Changes to a nanobody against a Deinococcus SPW repeat-containing protein

The target was an SPW repeat-containing protein from Deinococcus, possibly a single domain of it: MSGPIKPMAHGVLDYGSVALMLAAPALLKLPPAAKTISWAFAGTYLAVSALTDMPLGLSKKIPFPMHGRIELLSAPALLALPYLTGATADPKARNYFLMLFGTVLAAYNLTDWQDKTETTLS

The starting binder was this nanobody, numbered sequentially rather than by an antibody scheme: QVQLVESGGGLVQAGGSLRLSCTASGRTSSIGQIAWFRQAPGKEREFLATVVWILGSTYYMDSVKGRFTISRDKGKNTVYLQMDSLKPEDTAVYYCTAQRLGFLEWDYWGQGTQVTVSS

Predicted complex (target, then binder):
Amino acid sequence: MSGPIKPMAHGVLDYGSVALMLAAPALLKLPPAAKTISWAFAGTYLAVSALTDMPLGLSKKIPFPMHGRIELLSAPALLALPYLTGATADPKARNYFLMLFGTVLAAYNLTDWQDKTETTLS
Amino acid sequence: QVQLVESGGGLVQAGGSLRLSCTASGRTSSIGQIAWFRQAPGKEREFLATVVWILGSTYYMDSVKGRFTISRDKGKNTVYLQMDSLKPEDTAVYYCTAQRLGFLEWDYWGQGTQVTVSS
């Protein structure tokens, strides 16, 4: 088996992370640039998760392994965009985006992308 | 490798303005960002604003946005902090600092310049 997180559990993690990315920037009182970046990723990951072939997906258009590739390939932007806008100079914003980046990488490496018991497209 | 020198601090009345300068020398091609921090007596050092060197992007904390403006003169390796509408709460030692390109740590610090805002 390639990882302990199955498609159902990954979906729970995704929607929980989206809720966090919507709420945390305001709760942490992050500056506008950092809030905008977090909210843009929240919307993107919500859409990708809702379109993914997994138990919590709503319209199963995206194969579950492709969902993983989208998240992995987008992960560098979680650090690059805050860096290029200067947001990483603020310790709270820096730590927040580092935590998001680490979460995406950890979830990717711990998820069983080849599990066929909870998916339909492959 | 990079030396930073602040200047322009002083005493000013509330509502007044000051312009701080930070001049970088040495291996300035390695600079990724330059930022201003301040430290009031008995308080932790506080990030204020940064300019990203290659893009010129600026980022401000809400406490100073609209009152402080960070800018750069790339030809003179100098960064400015224009401070307007100063309040007694802005009284602190102001530091410029530099971060190497591609790094998140602030490696180079100036000696600091005192800003005192009287009411």
């Amino acid at each position: 088996m390639s990882g302990p997180i199955k498609p159902m559990a990954h979906g729970v993690l995704d929607y929980g992370s989206v809720a966090l990315m919507l709420a945390a920037p305001a709760l942490l009182k992050l500056p506008p640039a950092a809030k905008t970046i977090s909210w843009a990723f929240a919307g993107t990951y919500l859409a990708v998760s809702a379109l993914t072939d997994m138990p919590l997906g709503l319209s199963k258009k995206i194969p579950f392994p492709m969902h993983g590739r989208i998240e992995l390939l987008s992960a560098p932007a979680l650090l690059a965009l805050p860096y290029l806008t200067g947001a990483t100079a603020d310790p709270k914003a820096r730590n927040y985006f580092l935590m998001l980046f680490g979460t995406v990488l950890a979830a990717y490496n711990l998820t069983d992308w080849q599990d066929k018991t909870e998916t339909t497209l492959s | 490798q990079v030396q930073l020198v602040e200047s322009g601090g002083g005493l000013v009345q509330a509502g007044g303005s000051l312009r701080l300068s930070c001049t970088a020398s040495g291996r300035t091609s390695s600079i990724g960002q330059i930022a201003w921090f301040r430290q009031a007596p008995g308080k932790e050092r506080e990030f204020l604003a940064t300019v990203v060197w290659i893009l010129g992007s600026t980022y401000y904390m809400d406490s100073v946005k609209g009152r402080f403006t960070i800018s750069r003169d790339k030809g003179k390796n100098t960064v400015y902090l224009q401070m307007d509408s100063l309040k007694p709460e802005d009284t602190a030692v102001y530091y410029c600092t530099a971060q190497r390109l591609g790094f998140l740590e602030w490696d180079y610090w100036g000696q600091g310049t005192q800003v005192t805002v009287s009411s």

All the structures and binding effects that follow came from computation, not experiment.

Variant 1. We began with Y59F + L101G. In the binder's CDR2, Y59 lay against target residues P31, A33, G86, A87 and D90, while L101 in CDR3 only grazed the target's Y83. The pair was predicted to diminish binding sharply, and the starting design remained the incumbent. No reliable bound arrangement emerged, so there were no new contacts to read. Losing the tyrosine hydroxyl may have mattered, or glycine may have loosened CDR3.

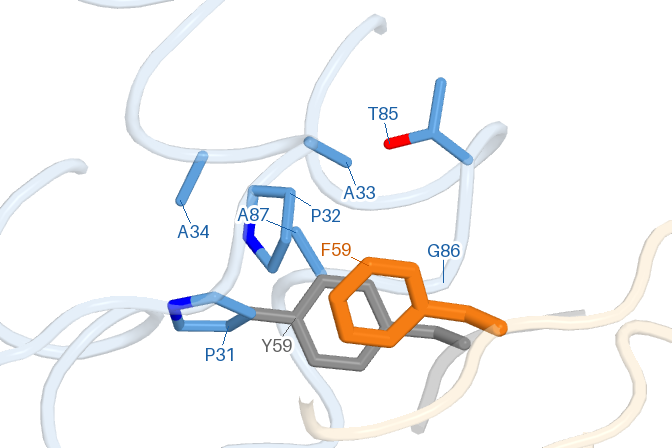
Y59F near target residues P31, A33, G86 and A87, with the old side chain in gray, the new one in orange and the target's residues in blue. The close-ups each come from a single predicted structure, whose polar contacts are dashed; the text goes by what most predictions agree on, which may be fewer bonds.

Variant 2. Next came L101P alone, replacing the same leucine at the edge of the target's Y83. This was predicted to boost binding, and it became the incumbent. Proline made equally little contact with Y83, but the binder's V52 now met target L84, and its Y59 formed a hydrogen bond to target D90. Because proline restricts the backbone, the benefit plausibly came from holding CDR3 in a useful shape.

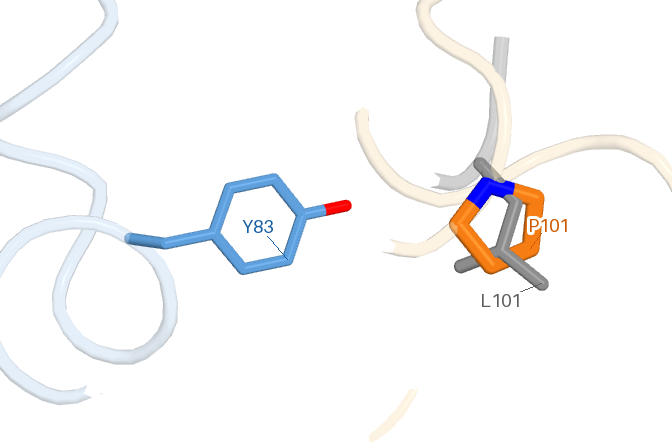
L101P beside the target's Y83.

Variant 3. Y59R + L104D introduced two charges. Y59 had touched the target's P31, G86 and A87 and hydrogen-bonded to D90, while L104 in CDR3 had rested on target T88 and L98. Binding was predicted to diminish greatly, and the incumbent stayed. The nanobody could not be placed with confidence. Charged groups are costly to strip of water, which could explain trouble at either packing site, particularly for aspartate facing L98.

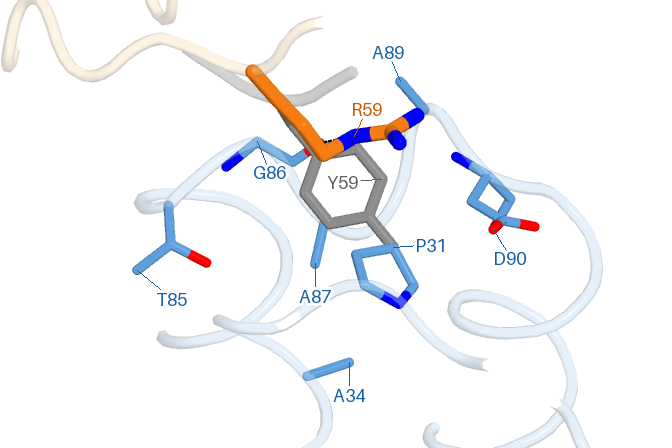
Y59R with target residues P31, G86, A87 and D90.

Variant 4. E105Y replaced a CDR3 glutamate that had no lasting contact with the target. The change was predicted to boost binding and was carried forward. The tyrosine lay against target R94, probably because an aromatic ring offers a broad surface for an arginine side chain. Elsewhere, binder F37 reached target P91, binder M61 reached target P31, and binder W106 hydrogen-bonded to the backbone of target A89, although Y59 let go of target D90.

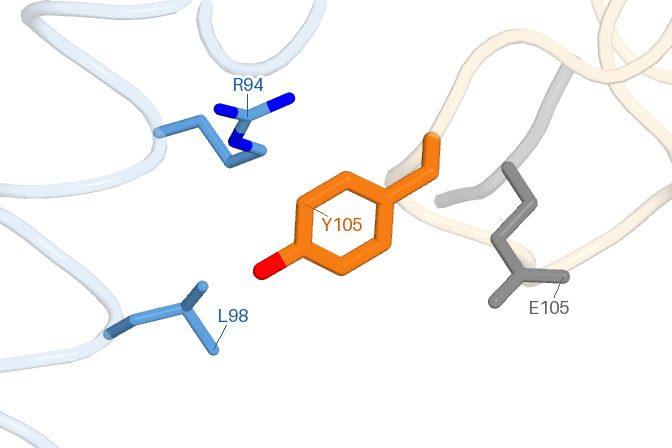
E105Y with the target's R94 and L98.

Variant 5. G102D put a side chain on a CDR3 glycine whose backbone had hydrogen-bonded to target Y83. It was predicted to diminish binding severely and was dropped. The aspartate held no steady contact, and binder Q33 lost its own bond to the Y83 backbone. The binder's F37 and S57 also came away from target P91 and T85, respectively. A negative charge beside the Y83 ring seemed to unsettle the surrounding interface.

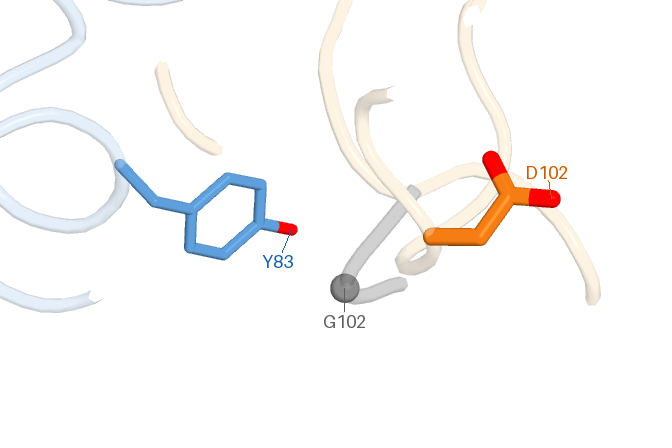
G102D beside the target's Y83.

Variant 6. Q33R + Y59L + G102F altered all three CDRs. Q33 had leaned on target Y83 and bonded to its backbone, G102 had also bonded to Y83, and Y59 had covered target P31, A33 and T85 through A87. Together the changes were predicted to boost binding, giving a new incumbent. R33 kept the glutamine's contacts, F102 kept the backbone bond and added packing against Y83, and L59 touched just P31 and G86. Binder D62 gained contact with target P32 and a salt bridge to K35, while binder T50 left target G86, and L55 and S57 left target L84. Fuller coverage of Y83 and the salt bridge may have outweighed those losses, though no single change could be credited.

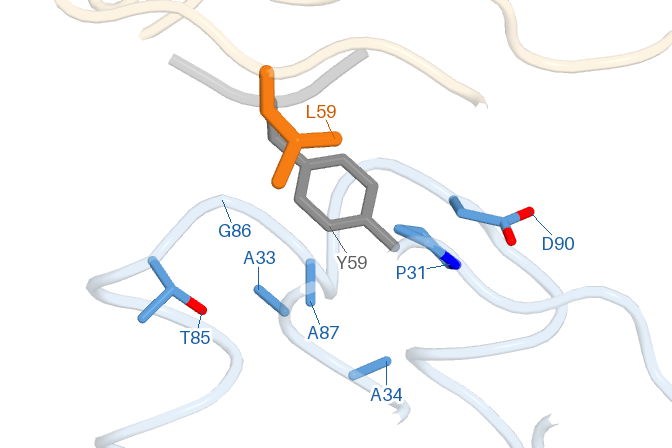
Y59L among target residues P31, A33, T85, G86 and A87.

Variant 7. In R33N + T50A + F103Y, the outgoing arginine had held target Y83 by packing and a hydrogen bond, T50 in CDR2 had touched target A89, and F103 in CDR3 had merely brushed Y83. This set was predicted to diminish binding markedly, so the incumbent stood. All three new residues only skimmed those partners. Binder I54 and L104 picked up target L84 and Y83, respectively, but D62 lost target P32. The shorter side chains at 33 and 50 probably lacked the necessary reach.

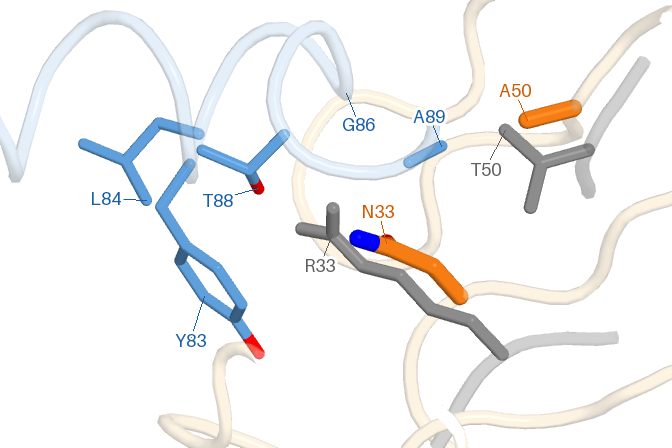
R33N + T50A with target residues Y83, L84, G86, T88 and A89.

Variant 8. Then came R33E + L59M + L104G. On the target, R33 had engaged Y83, L59 had touched P31 and G86, and L104 had sat against T88, R94 and L98. Predicted binding diminished steeply, and none of the changes was kept. The nanobody shifted: E33 bonded to T88 instead of Y83, M59 extended to A87, and G104 scarcely reached R94. CDR2 regained some earlier contacts, but binder F102 lost its bond to Y83. Reversing the charge at 33 and removing the leucine at 104 were both plausible causes.

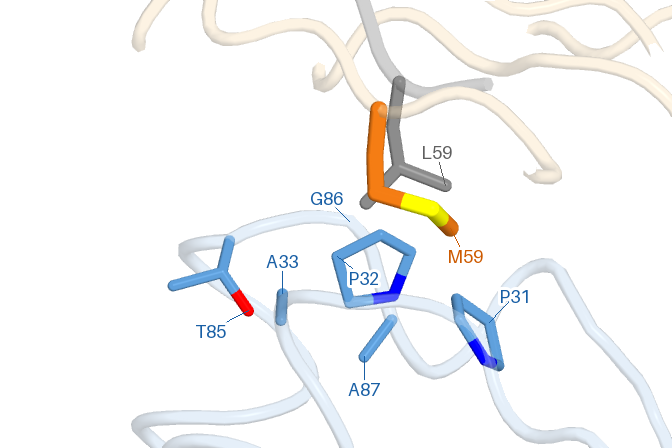
L59M near the target's P31, G86 and A87.

Variant 9. L59S + F103L + Y105H replaced the leucine on target P31 and G86, the phenylalanine at the fringe of target Y83, and the tyrosine on target R94. The combination was predicted to diminish binding greatly and was set aside. S59 retained only G86, L103 stayed peripheral, and H105 had no stable partner. Binder R33 traded its bond to Y83 for one to target T88, which binder L104 no longer touched. The smaller side chains at 59 and 105 likely gave up useful packing surface.

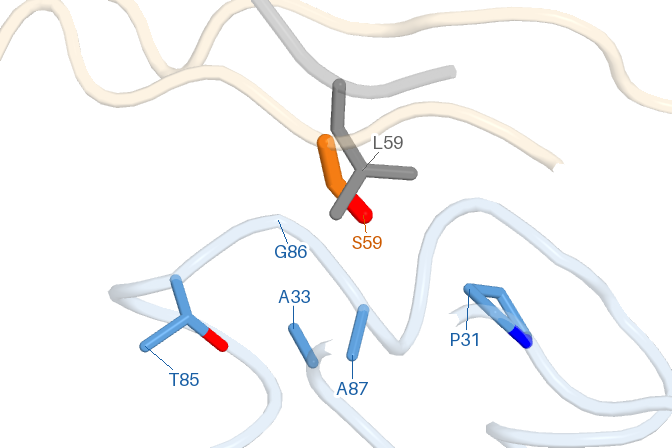
L59S with target residues P31, A33, T85, G86 and A87.

Variant 10. P101I + L104V exchanged two nonpolar CDR3 residues. P101 had hardly touched target Y83, whereas L104 had spanned target T88, R94 and L98. The prediction was for strongly diminished binding, leaving the incumbent in place. I101 remained marginal. V104 touched Y83 and R94 and made a backbone hydrogen bond to R94, but it missed T88 and L98. The cost could have come from valine's shorter reach, the loss of proline's constraint, or both.

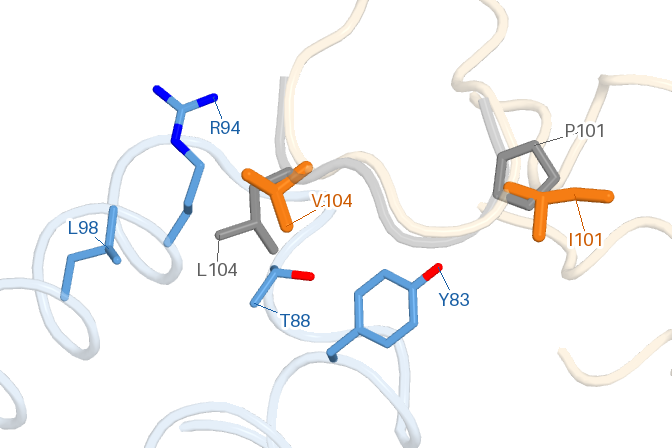
P101I + L104V with the target's Y83, T88, R94 and L98.

Variant 11. R33W + F102L changed two residues that had each packed against target Y83 and hydrogen-bonded to it. These changes were predicted to diminish binding by a wide margin and were not retained. W33 still lay on Y83 but without the bond, and L102 lost steady contact altogether. A few contacts appeared elsewhere, while binder D62 and Y105 parted from target P32 and R94, respectively. Nonpolar bulk alone apparently could not replace the hydrogen bonds around Y83.

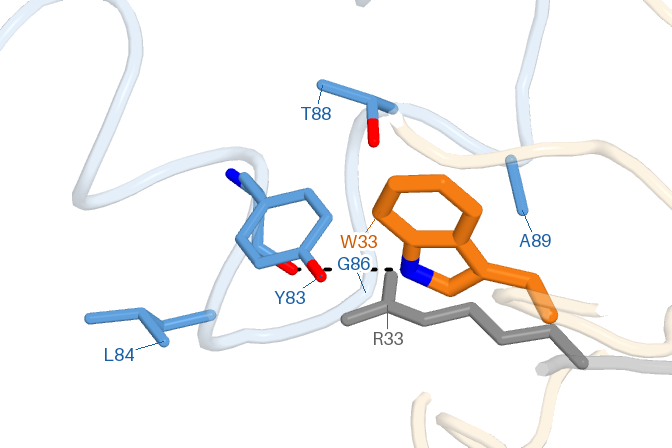
R33W near target residues Y83, L84, G86, T88 and A89.

Variant 12. I34V shortened a CDR1 residue with no regular target contact. Predicted binding was essentially unchanged, and the incumbent kept its isoleucine. Valine did not engage the target either, so this small trim was presumably too far from the contact surface to matter.

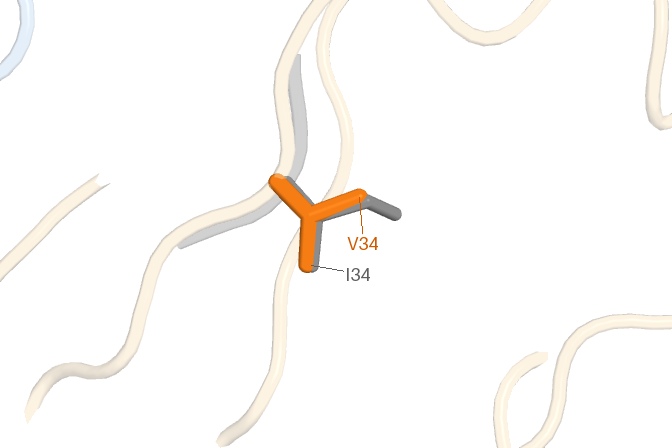
I34V, with no target residue near enough to be drawn.

Variant 13. L55G + F102M paired a CDR2 leucine, by now without steady target contact, with the phenylalanine that lay on target Y83 and bonded to it through the backbone. The variant was predicted to boost binding and took over as incumbent. M102 preserved both interactions, and G55 made none, so the contacts did not explain the gain. Flexible methionine might have fitted the ring better, or glycine might have relaxed CDR2.

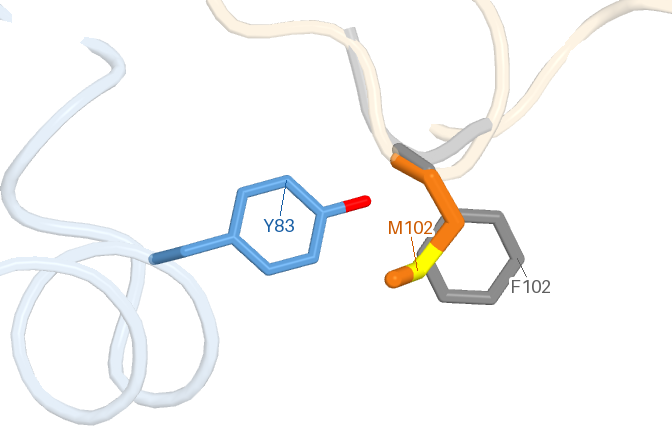
F102M beside the target's Y83.

Variant 14. G56D added an acidic side chain at a CDR2 position that had no consistent partner on the target. It left predicted binding about level and was not adopted. The aspartate also stayed clear, probably with its charge in water. Binder R33 gained a bond to the backbone of target L84 and lost its packing on Y83, perhaps an even trade.

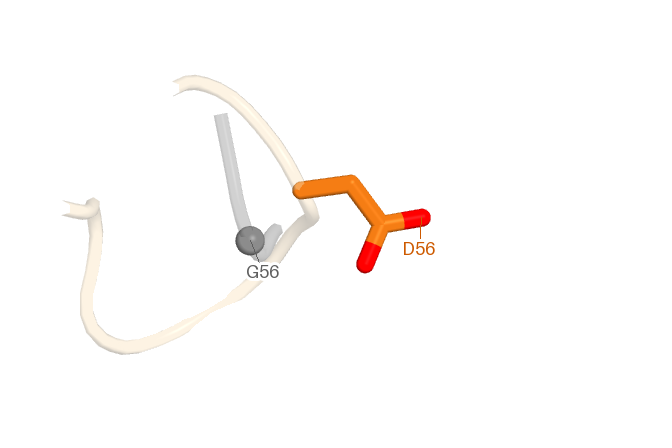
G56D, with no target residue close enough to appear.

Variant 15. L59H replaced only the leucine resting on target P31 and G86. Histidine was predicted to diminish binding, so leucine stayed. The new residue touched G86 and target T85 and hydrogen-bonded to the T85 backbone, but it gave up P31. This suggested that nonpolar contact with the proline was worth more here than an added polar bond.

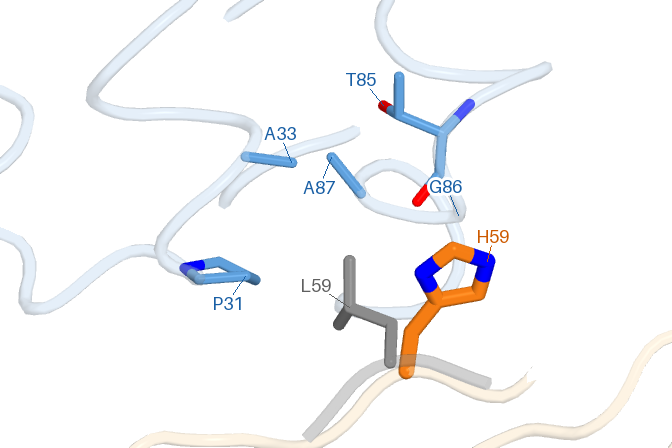
L59H with the target's P31, T85 and G86.

Variant 16. F103S removed a CDR3 ring that had only glanced against target Y83. Binding was predicted to stay much the same, and the incumbent was retained. Serine made similarly faint contact, implying that the ring contributed little. In hindsight, the large losses in variants 7 and 9 more likely came from their other changes.

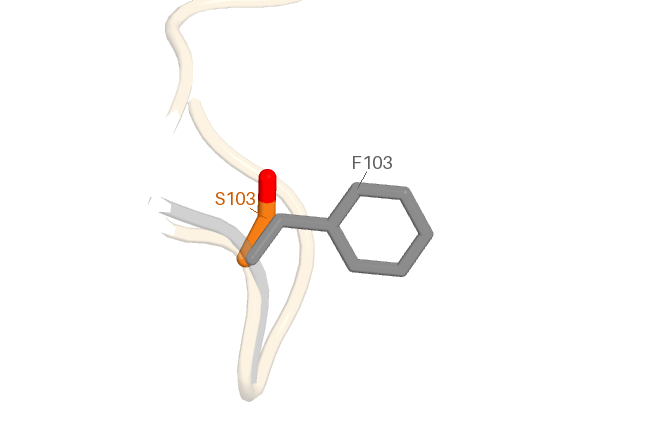
F103S beside the target's Y83.

The best design overall was variant 13, which carried Q33R + L55G + Y59L + L101P + G102M + E105Y relative to the start. Together these changes were predicted to boost binding greatly, and the interface was modelled with confidence.

Its sequence was: QVQLVESGGGLVQAGGSLRLSCTASGRTSSIGRIAWFRQAPGKEREFLATVVWIGGSTLYMDSVKGRFTISRDKGKNTVYLQMDSLKPEDTAVYYCTAQRPMFLYWDYWGQGTQVTVSS

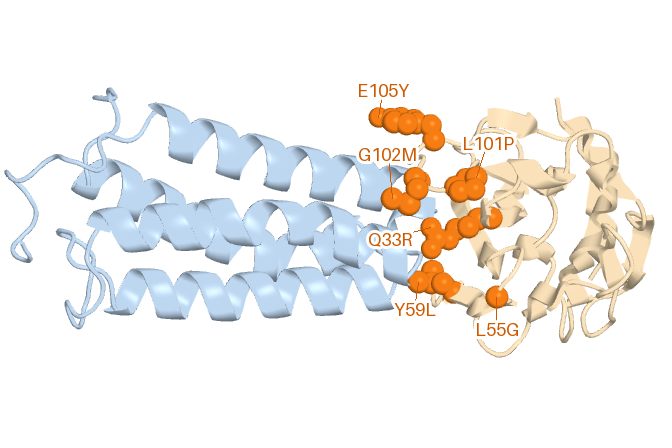
The whole final complex, with the target in pale blue, the binder in pale orange and the side chains that differ from the start as orange spheres.

So what did this target want from a binder? Around the target's Y83, the predictions favored packing combined with hydrogen bonds. At binder position 33, that meant a long polar side chain, arginine or the original glutamine, able to reach the target backbone. At 102, methionine or phenylalanine covered Y83 while preserving the backbone bond, though both arrived alongside other changes. Along the target's T88, R94 and L98, the favored binder residues were leucine at 104 and tyrosine at 105, with proline at 101 probably shaping the loop. Only P101 and Y105 showed their benefit as single changes.

On the neighboring patch, the predictions favored an uncharged side chain at binder position 59, leucine in the best design, covering target P31 and G86. The binder's T50 and W106 held target A89. Its framework took part as well, with F37 on target P91, F47 on A89 and D90, M61 on P31, and the acidic D62 paired with K35.

The predictions argued most directly against aspartate at binder position 102 and histidine at 59. They also disfavored combinations that shortened or charged L104, or that cost position 33 its bond to target Y83. The changes I34V, G56D and F103S, all at or beyond the edge of the interface, were tolerated but brought no predicted gain.